# Antibody contacts with a bacterial ribonuclease P protein

Target, the protein component of bacterial ribonuclease P: MKFETLKRKSDFSRVIKEGSCKRDKYLTLYIFKKAETFGLVRIGLGVSKKIGGAVLRNRIKRVLREALRKVEIKSYNNLDILILVKLDIVTASFLEIKNKLEYSLNSFLTGQL

Starting antibody Fv: VH: EVQLQQSGPVLVKPGASVKISCKASGYTFTIEYTHWVRQSNGKSLEWIGRIYPKTGKTSYKHNFKDKASLTVDKSSSTAYMELHSLTSEDSAVYYCARDNLDYWGQGTTLTVSS VL: QAVVTQESALTTSPGETVTLTCRSSTGAITERRPANWVQEKPDHLFTGLIAGTKHRVPGVPARFSGSLIGDKAALTITGAQTEDEAIYFCALYHKDQYVFGGGTKLTVL

Backbone model:
């Protein structure tokens, strides 16, 4: 999917406070659907220094961005998404990350479970 | 499938209040905005306001800010609009709609008659 | 204070292509200031057709498409059918609220 970077501190704060949160082995995911009619996805990535050095953190961010580009969303939604990485991410394959992100996002959009 | 089921028609006298319900199914109610719209005489549509069910945060068109009160019951996936101090000018069909106006309720006819 | 302007009525025939337009008084309709299209059929049946100017709502027939033409939003029905006889509203999302046009009555003869 196409997306831009979530940059403003107030937007991060809104996503955490007003969005829905899902947690799994690899990620904490915050999702906030904006009321705007323009189908723009903005994504923030958080990779703690506790996971490792700058080279590893940047590699993890690159893998997440590549996985997100291959995700297909069933909706035209305006989403602000914050993805916080857990240590166990280093054990996940690219396909595992991509499939988990796709499932989680589409579960939010279709609403049933 | 997405459905929005509204409460039935209402006949009231001027000065009364009324509460219209909108029960949602087939989607995650808490993370989707619910909008309220009315259709008065003729074919004009007027946006009233919206609510974000997870937080209850609302936004209203200026002229409805003292007329309408939007609430939700998250456990029943139901949105409510209360209309206050009704006059004959408030006689209309009232709709709830999901965000992006993609799915609409069937409408609730409100008649304010002396 | 925004005014959304649409044709009041259009007539077409089955199989023809018809285009409805939507213009804002407060500036051009753009990717960042999009339009939505909603259909009203008899008995107050409202259905969303197009969101975000060009995105067809799931389940809407492929003959409906949305686009920009200059500074206007457009709804095109390619191969109109008799069941497409309806009123079509344009809605703009601007500063946290929707503003509706007056609607276009489409007659299919």
């Amino acid at each position: 999917m196409k997306f831009e970077t979530l940059k403003r501190k107030s937007d991060f704060s809104r996503v955490i406070k007003e969005g829905s949160c899902k947690r799994d082995k690899y990620l904490t995911l915050y999702i906030f659907k904006k009321a705007e009619t323009f189908g723009l996805v903005r994504i923030g990535l958080g990779v703690s220094k506790k996971i490792g050095g700058a080279v590893l953190r940047n590699r993890i961010k690159r893998v997440l961005r590549e996985a997100l580009r291959k995700v297909e969303i069933k909706s035209y939604n305006n989403l602000d998404i914050l993805i916080l990485v857990k240590l166990d991410i280093v054990t996940a394959s690219f396909l595992e990350i991509k499939n988990k992100l796709e499932y989680s996002l589409n579960s939010f959009l279709t609403g049933q479970l | 499938e997405v459905q929005l089921q509204q409460s039935g028609p209402v006949l009231v006298k001027p000065g009364a209040s009324v509460k219209i319900s909108c029960k949602a199914s087939g989607y995650t109610f808490t993370i989707e905005y619910t909008h309220w719209v009315r259709q008065s005489n003729g074919k004009s549509l007027e946006w009233i306001g919206r609510i974000y069910p997870k937080t209850g945060k609302t936004s209203y068109k200026h002229n409805f800010k003292d007329k309408a009160s939007l609430t939700v019951d998250k456990s029943s996936s139901t949105a409510y609009m209360e209309l206050h101090s009704l006059t004959s000018e408030d006689s209309a069909v009232y709709y709830c709609a999901r965000d992006n106006l993609d799915y609409w309720g069937q409408g609730t006819t409100l008649t304010v008659s002396s | 204070q925004a005014v959304v302007t649409q044709e009041s009525a259009l007539t077409t025939s089955p199989g023809e292509t018809v285009t409805l337009t939507c213009r804002s008084s407060t500036g051009a309709i753009t990717e960042r200031r999009p339009a939505n299209w909603v259909q009203e059929k008899p008995d107050h049946l409202f259905t969303g057709l197009i969101a975000g100017t060009k995105h067809r709502v799931p389940g809407v027939p492929a003959r409906f498409s949305g686009s920009l033409i200059g500074d206007k939003a457009a709804l095109t029905i390619t191969g109109a059918q008799t069941e497409d006889e309806a009123i079509y509203f344009c809605a703009l999302y601007h500063k946290d609220q929707y503003v509706f046009g007056g609607g276009t009555k489409l007659t299919v003869l």

The site centered on a target strand and loop running from F32 to F38, flanked by E18 to S20, Y76 and the helical residue F108. Antibody residues are marked heavy or light and numbered sequentially along each chain. All structures and binding outcomes here were predicted computationally, not measured. Each design was built from, and compared with, the best one so far, called the incumbent.

## The heavy chain around target Y76, F108 and K33

Heavy N100L, in CDR-H3, was predicted to destabilize the complex. The asparagine had rested against target Y76. Leucine is similar in size but cannot hydrogen-bond, which may have mattered, although the design gave no reliable pose to inspect.

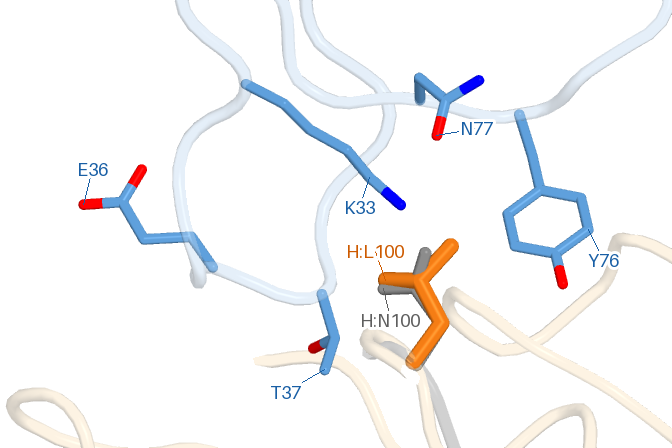
Heavy N100L laid onto the earlier pose near target Y76 and N77, with the old side chain gray, the new one orange and target residues blue. Here and below, any dashes link polar atoms that lie close in one sampled model; the description keeps to bonds found in a majority of the models.

Heavy D102Y left predicted stability about the same. The aspartate had hydrogen-bonded to target Y76, but the tyrosine design could not be placed with confidence, so the fate of that bond was unknown. The starting antibody remained the incumbent.

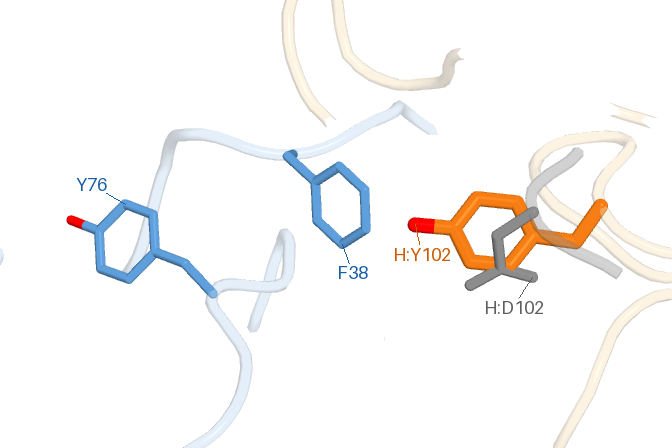
Heavy D102Y with target F38 and Y76.

In CDR-H1, heavy I31M was predicted to make the complex less stable. Isoleucine had packed against target S20 and F108. Its compact, branched shape may suit that surface better than flexible methionine, but the new binding geometry was uncertain.

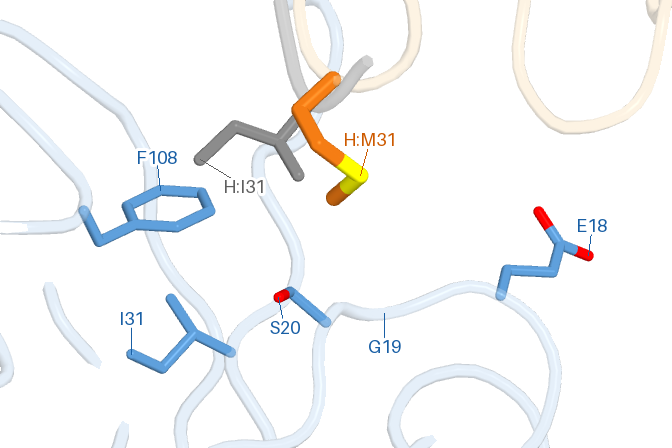
Heavy I31M with target S20, I31 and F108.

Heavy D99Y, in CDR-H3, was predicted to stabilize the complex greatly and became the incumbent. Aspartate had formed a salt bridge with target K33, whereas tyrosine packed against that lysine and hydrogen-bonded to target N77. The antibody shifted, pairing light R32 with target E4 while heavy N100 and D102 lost their contacts with Y76. An aromatic ring can cover the hydrocarbon stem of a lysine, which here was apparently worth more than the charge pair.

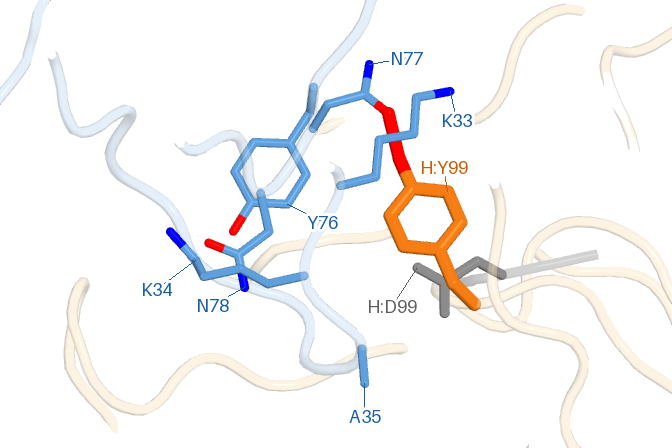
Heavy D99Y with target K33, Y76 and N77.

## CDR-L2 and CDR-H2

Light H55L was predicted to destabilize the complex severely. The CDR-L2 histidine had lain against target Y76, and with leucine no dependable pose emerged.

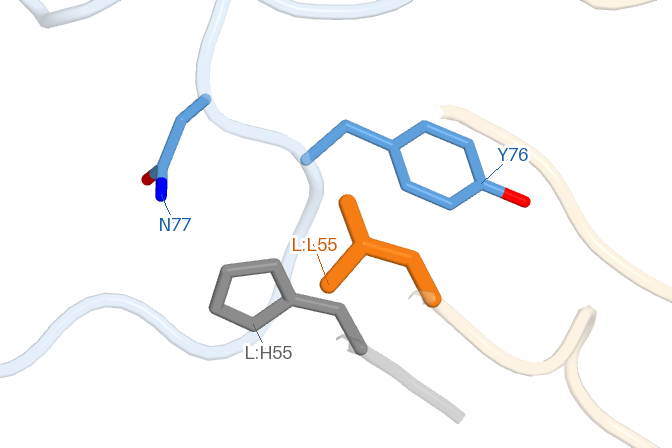
Light H55L with target Y76 and N77.

Light H55I also lowered predicted stability, though less sharply. Isoleucine still packed on target Y76, so hydrophobic contact alone seemed insufficient. Both replacements lacked the flat, polar ring of histidine, a plausible reason for the shared result. Neither was kept.

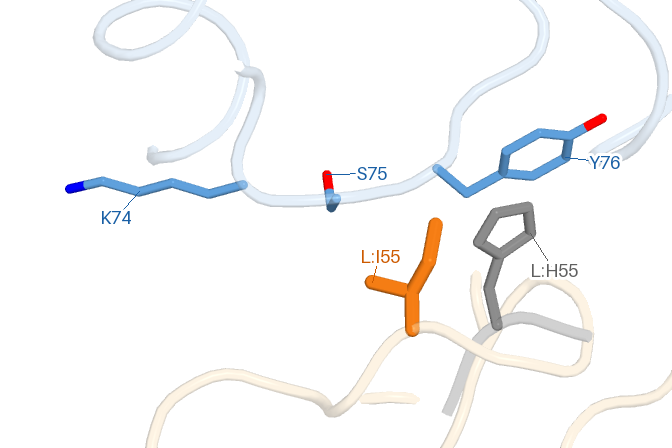
Light H55I with target K74, S75 and Y76.

Heavy K54N, in CDR-H2, was predicted to stabilize the complex and was carried forward. Lysine had packed on target E18 and bonded to the backbone of G19. Asparagine hydrogen-bonded to the backbones of both, and also bonded to and packed against S20. As the pose shifted, heavy Y27 and T28 gained bonds to the backbone at target T110 and F108, respectively, while heavy Y52 lost its bond to E18. A short amide, able to donate and accept hydrogen bonds, probably matched this polar edge better.

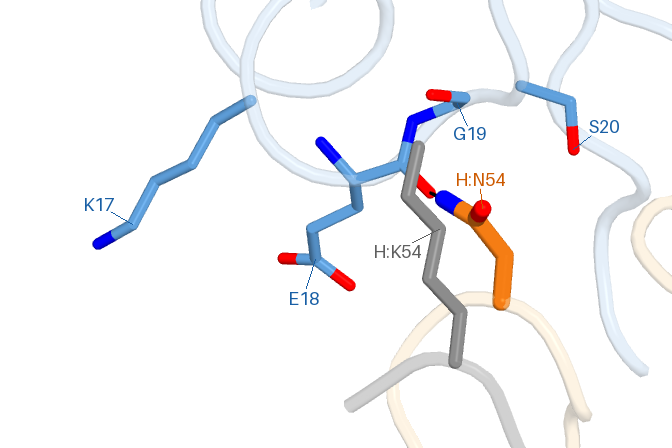
Heavy K54N with target E18, G19 and S20.

With light V57I, the complex was predicted to be destabilized. Neither side chain at this CDR-L2 position touched the target consistently. Elsewhere, heavy I31 lost its packing on target I31, and heavy Y33 its packing on K33 and K34. The contacts did not reveal how an extra methylene caused this.

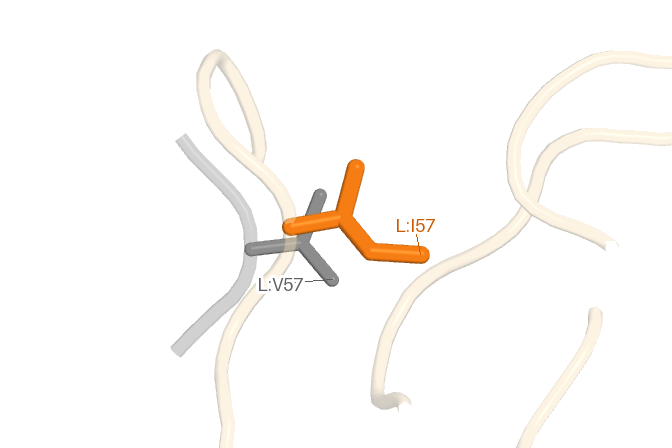
Light V57I, with no target residue near enough to draw.

## Around the target segment from K33 to F38

Heavy Y99D and light Y98F together were predicted to destabilize the complex strongly. In the incumbent, heavy Y99 packed across target K33, A35, E36, T37 and N77 and bonded to the E36 backbone. Aspartate offered only the salt bridge to K33. In CDR-L3, light Y98 had grazed target T37, while phenylalanine made no lasting contact. The earlier D99Y result pointed to the reversion as the likely cause, though the light mutation was not tested alone.

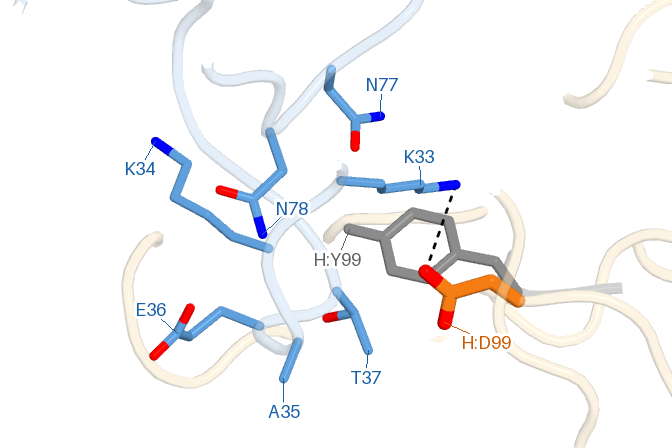
Heavy Y99D with target K33 to T37 and N77.

Pairing heavy Y52N with heavy Y99N was also predicted to destabilize the complex. Position 52 exchanged packing on target F32 and a bond to the K33 backbone for hydrogen bonds to E18. At position 99, asparagine bonded to the K33 backbone and touched A35, covering much less of the loop. The pose moved, bringing heavy R98 near the like charge of target K33. Lost aromatic packing may have outweighed the new bonds, but the two mutations' effects could not be separated.

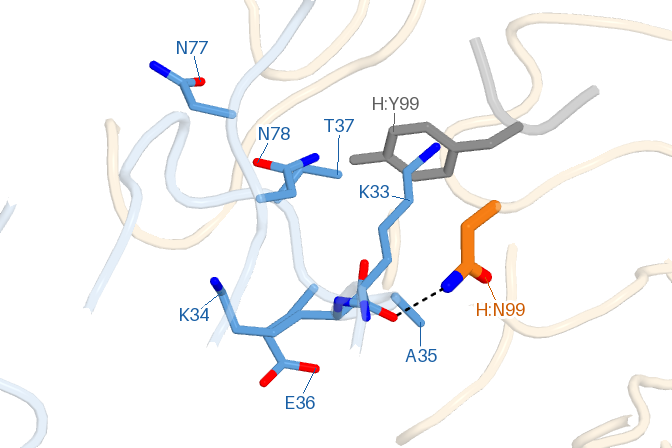
Heavy Y99N with target K33, A35 and E36.

A large predicted destabilization followed heavy E32Q. This CDR-H1 glutamate had packed against target K33 and formed a salt bridge with it. The glutamine design yielded no trustworthy pose, but because glutamine keeps the shape and drops the charge, the salt bridge was probably important.

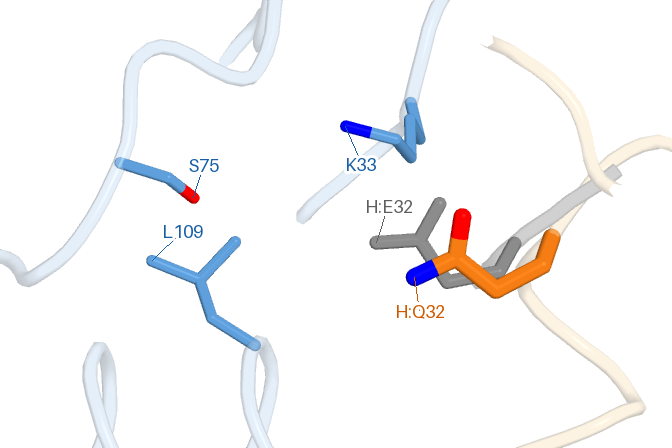
Heavy E32Q with target K33, S75 and L109.

Light Y98W was predicted to be roughly neutral and was not adopted. The larger ring turned a glancing contact with target T37 into firmer packing. Meanwhile heavy Y27 lost its backbone bond to target T110 and heavy I31 left target I31, perhaps offsetting any gain.

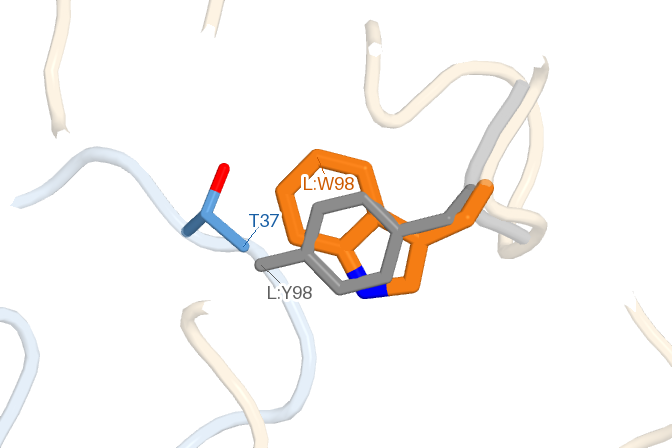
Light Y98W with target T37.

Heavy Y99R was predicted to destabilize the complex markedly. Arginine still packed on target K33, but set a positive charge beside it and gave up the tyrosine's other contacts. The antibody shifted, and heavy Y27 and T28 lost their hold on target T110 and F108. Repulsion and reduced loop coverage probably both contributed.

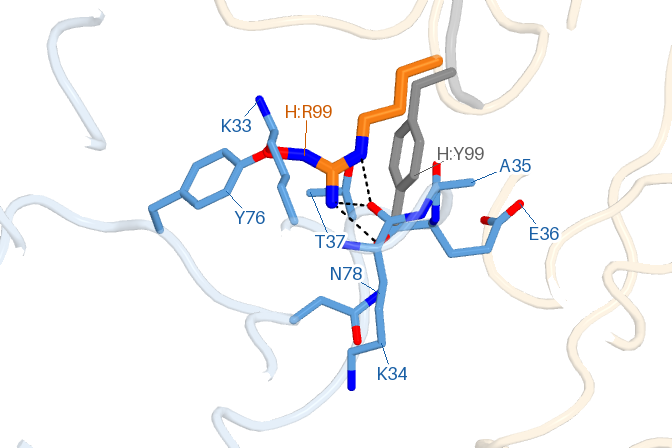
Heavy Y99R near target K33 and A35, with the old binder laid onto the new pose.

Light R33N, in CDR-L1, made little difference to predicted stability. Neither residue engaged the target steadily, and although heavy N100 lost a hydrogen bond to target N77, there was no evident cost. The incumbent stayed in place.

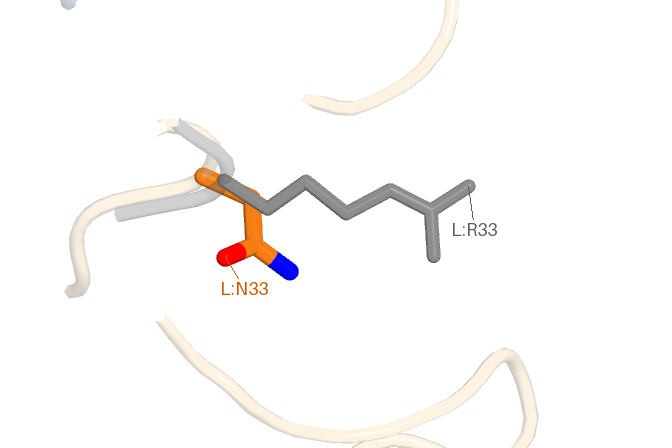
Light R33N, with no target residue within drawing range.

For heavy Y99E, the prediction was again a much less stable complex. The tyrosine's broad packing and its bond to the target E36 backbone had no visible replacement, since the pose was unresolved. With both acids and arginine faring poorly here, the position appeared to favor a large, uncharged ring over a charge of either sign.

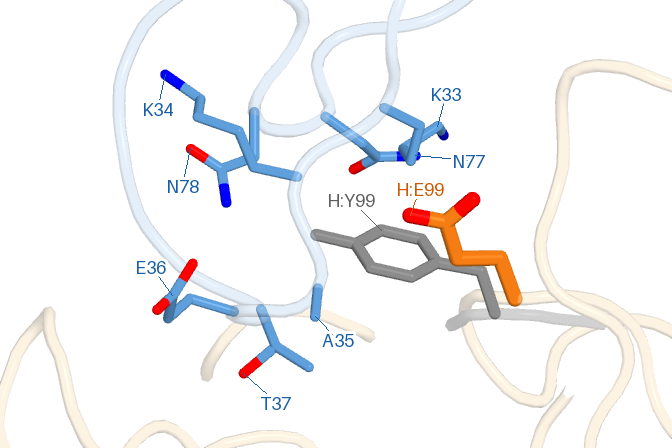
Heavy Y99E laid onto the earlier pose, with target K33 to T37.

## The rim of the interface

Heavy P53N and light G52V, introduced together, were predicted to stabilize the complex substantially and formed the new incumbent. Heavy position 53, in CDR-H2, made no steady target contact before or after. In CDR-L2, valine brushed target T37 and N77 where glycine had made no regular contact. Heavy Y33 gained a bond to the target A35 backbone, and heavy Y52 regained its packing and backbone bond at E18. Heavy Y27 and N54 lost bonds to target T110 and S20, respectively. Replacing proline and glycine changes the conformations a loop can adopt, so the benefit may have been indirect, and neither mutation could be credited alone.

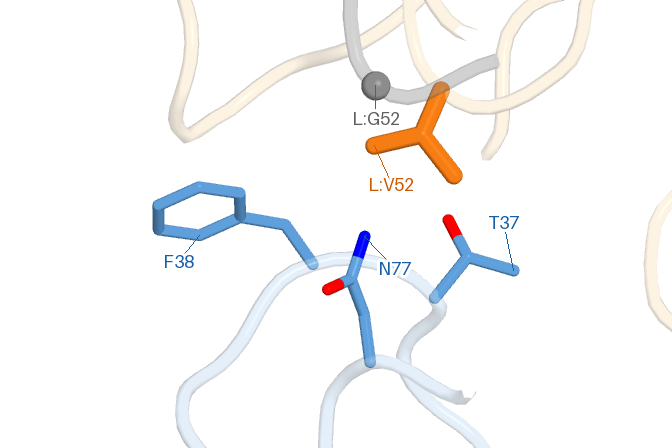
Light G52V with target T37, F38 and N77.

Light D96L, in CDR-L3, was predicted neither to stabilize nor to destabilize the complex appreciably. Leucine packed on target A35 and E36, which aspartate had only skimmed. However, heavy I31 lost contact with target L109 and light P34 with F38, and the mutation was not retained.

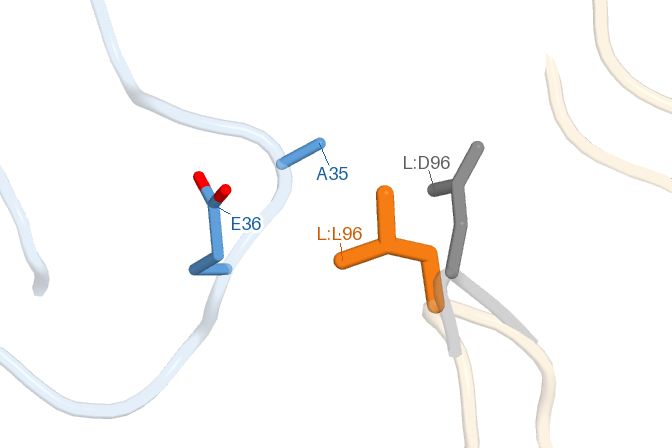
Light D96L with target A35 and E36.

## What the target favors

The best design combined heavy P53N, K54N and D99Y with light G52V. It had a confidently modelled interface and was predicted to form a far more stable complex than the starting antibody.

Final sequence: VH: EVQLQQSGPVLVKPGASVKISCKASGYTFTIEYTHWVRQSNGKSLEWIGRIYNNTGKTSYKHNFKDKASLTVDKSSSTAYMELHSLTSEDSAVYYCARYNLDYWGQGTTLTVSS VL: QAVVTQESALTTSPGETVTLTCRSSTGAITERRPANWVQEKPDHLFTGLIAVTKHRVPGVPARFSGSLIGDKAALTITGAQTEDEAIYFCALYHKDQYVFGGGTKLTVL

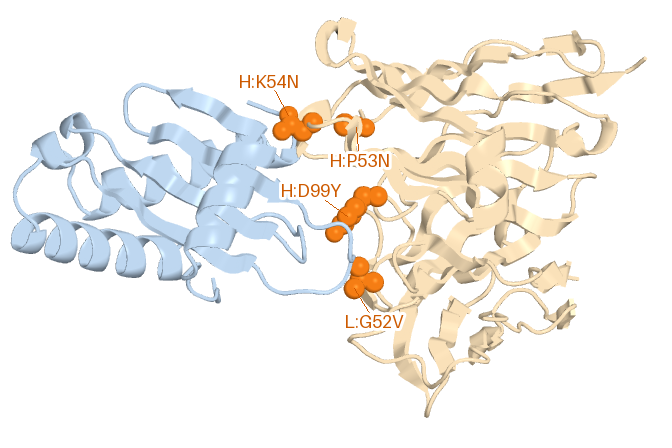
The final complex, with the target pale blue, the antibody pale orange and side chains that differ from the start shown as orange spheres.

The predictions favored a binder built around target K33 and the loop after it. Heavy position 32 called for a negative charge to pair with the lysine, and heavy 99 for a tyrosine that could both pack along the loop and bond to its backbone. Heavy Y33 and light Y93 made similar contacts, though neither was varied. On the flanks, the predictions preferred a short amide at heavy 54 beside target E18 to S20, and isoleucine over methionine at heavy 31 against F108. Heavy N53 and light V52 were supported only as a pair.

The changes to avoid, by the same predictions, were a charged residue at heavy 99, neutralizing heavy E32, swapping both heavy Y52 and Y99 for asparagine, aliphatic replacements for light H55 or heavy N100, and isoleucine at light 57. Extra hydrophobic packing at light 96 or 98 brought no predicted gain.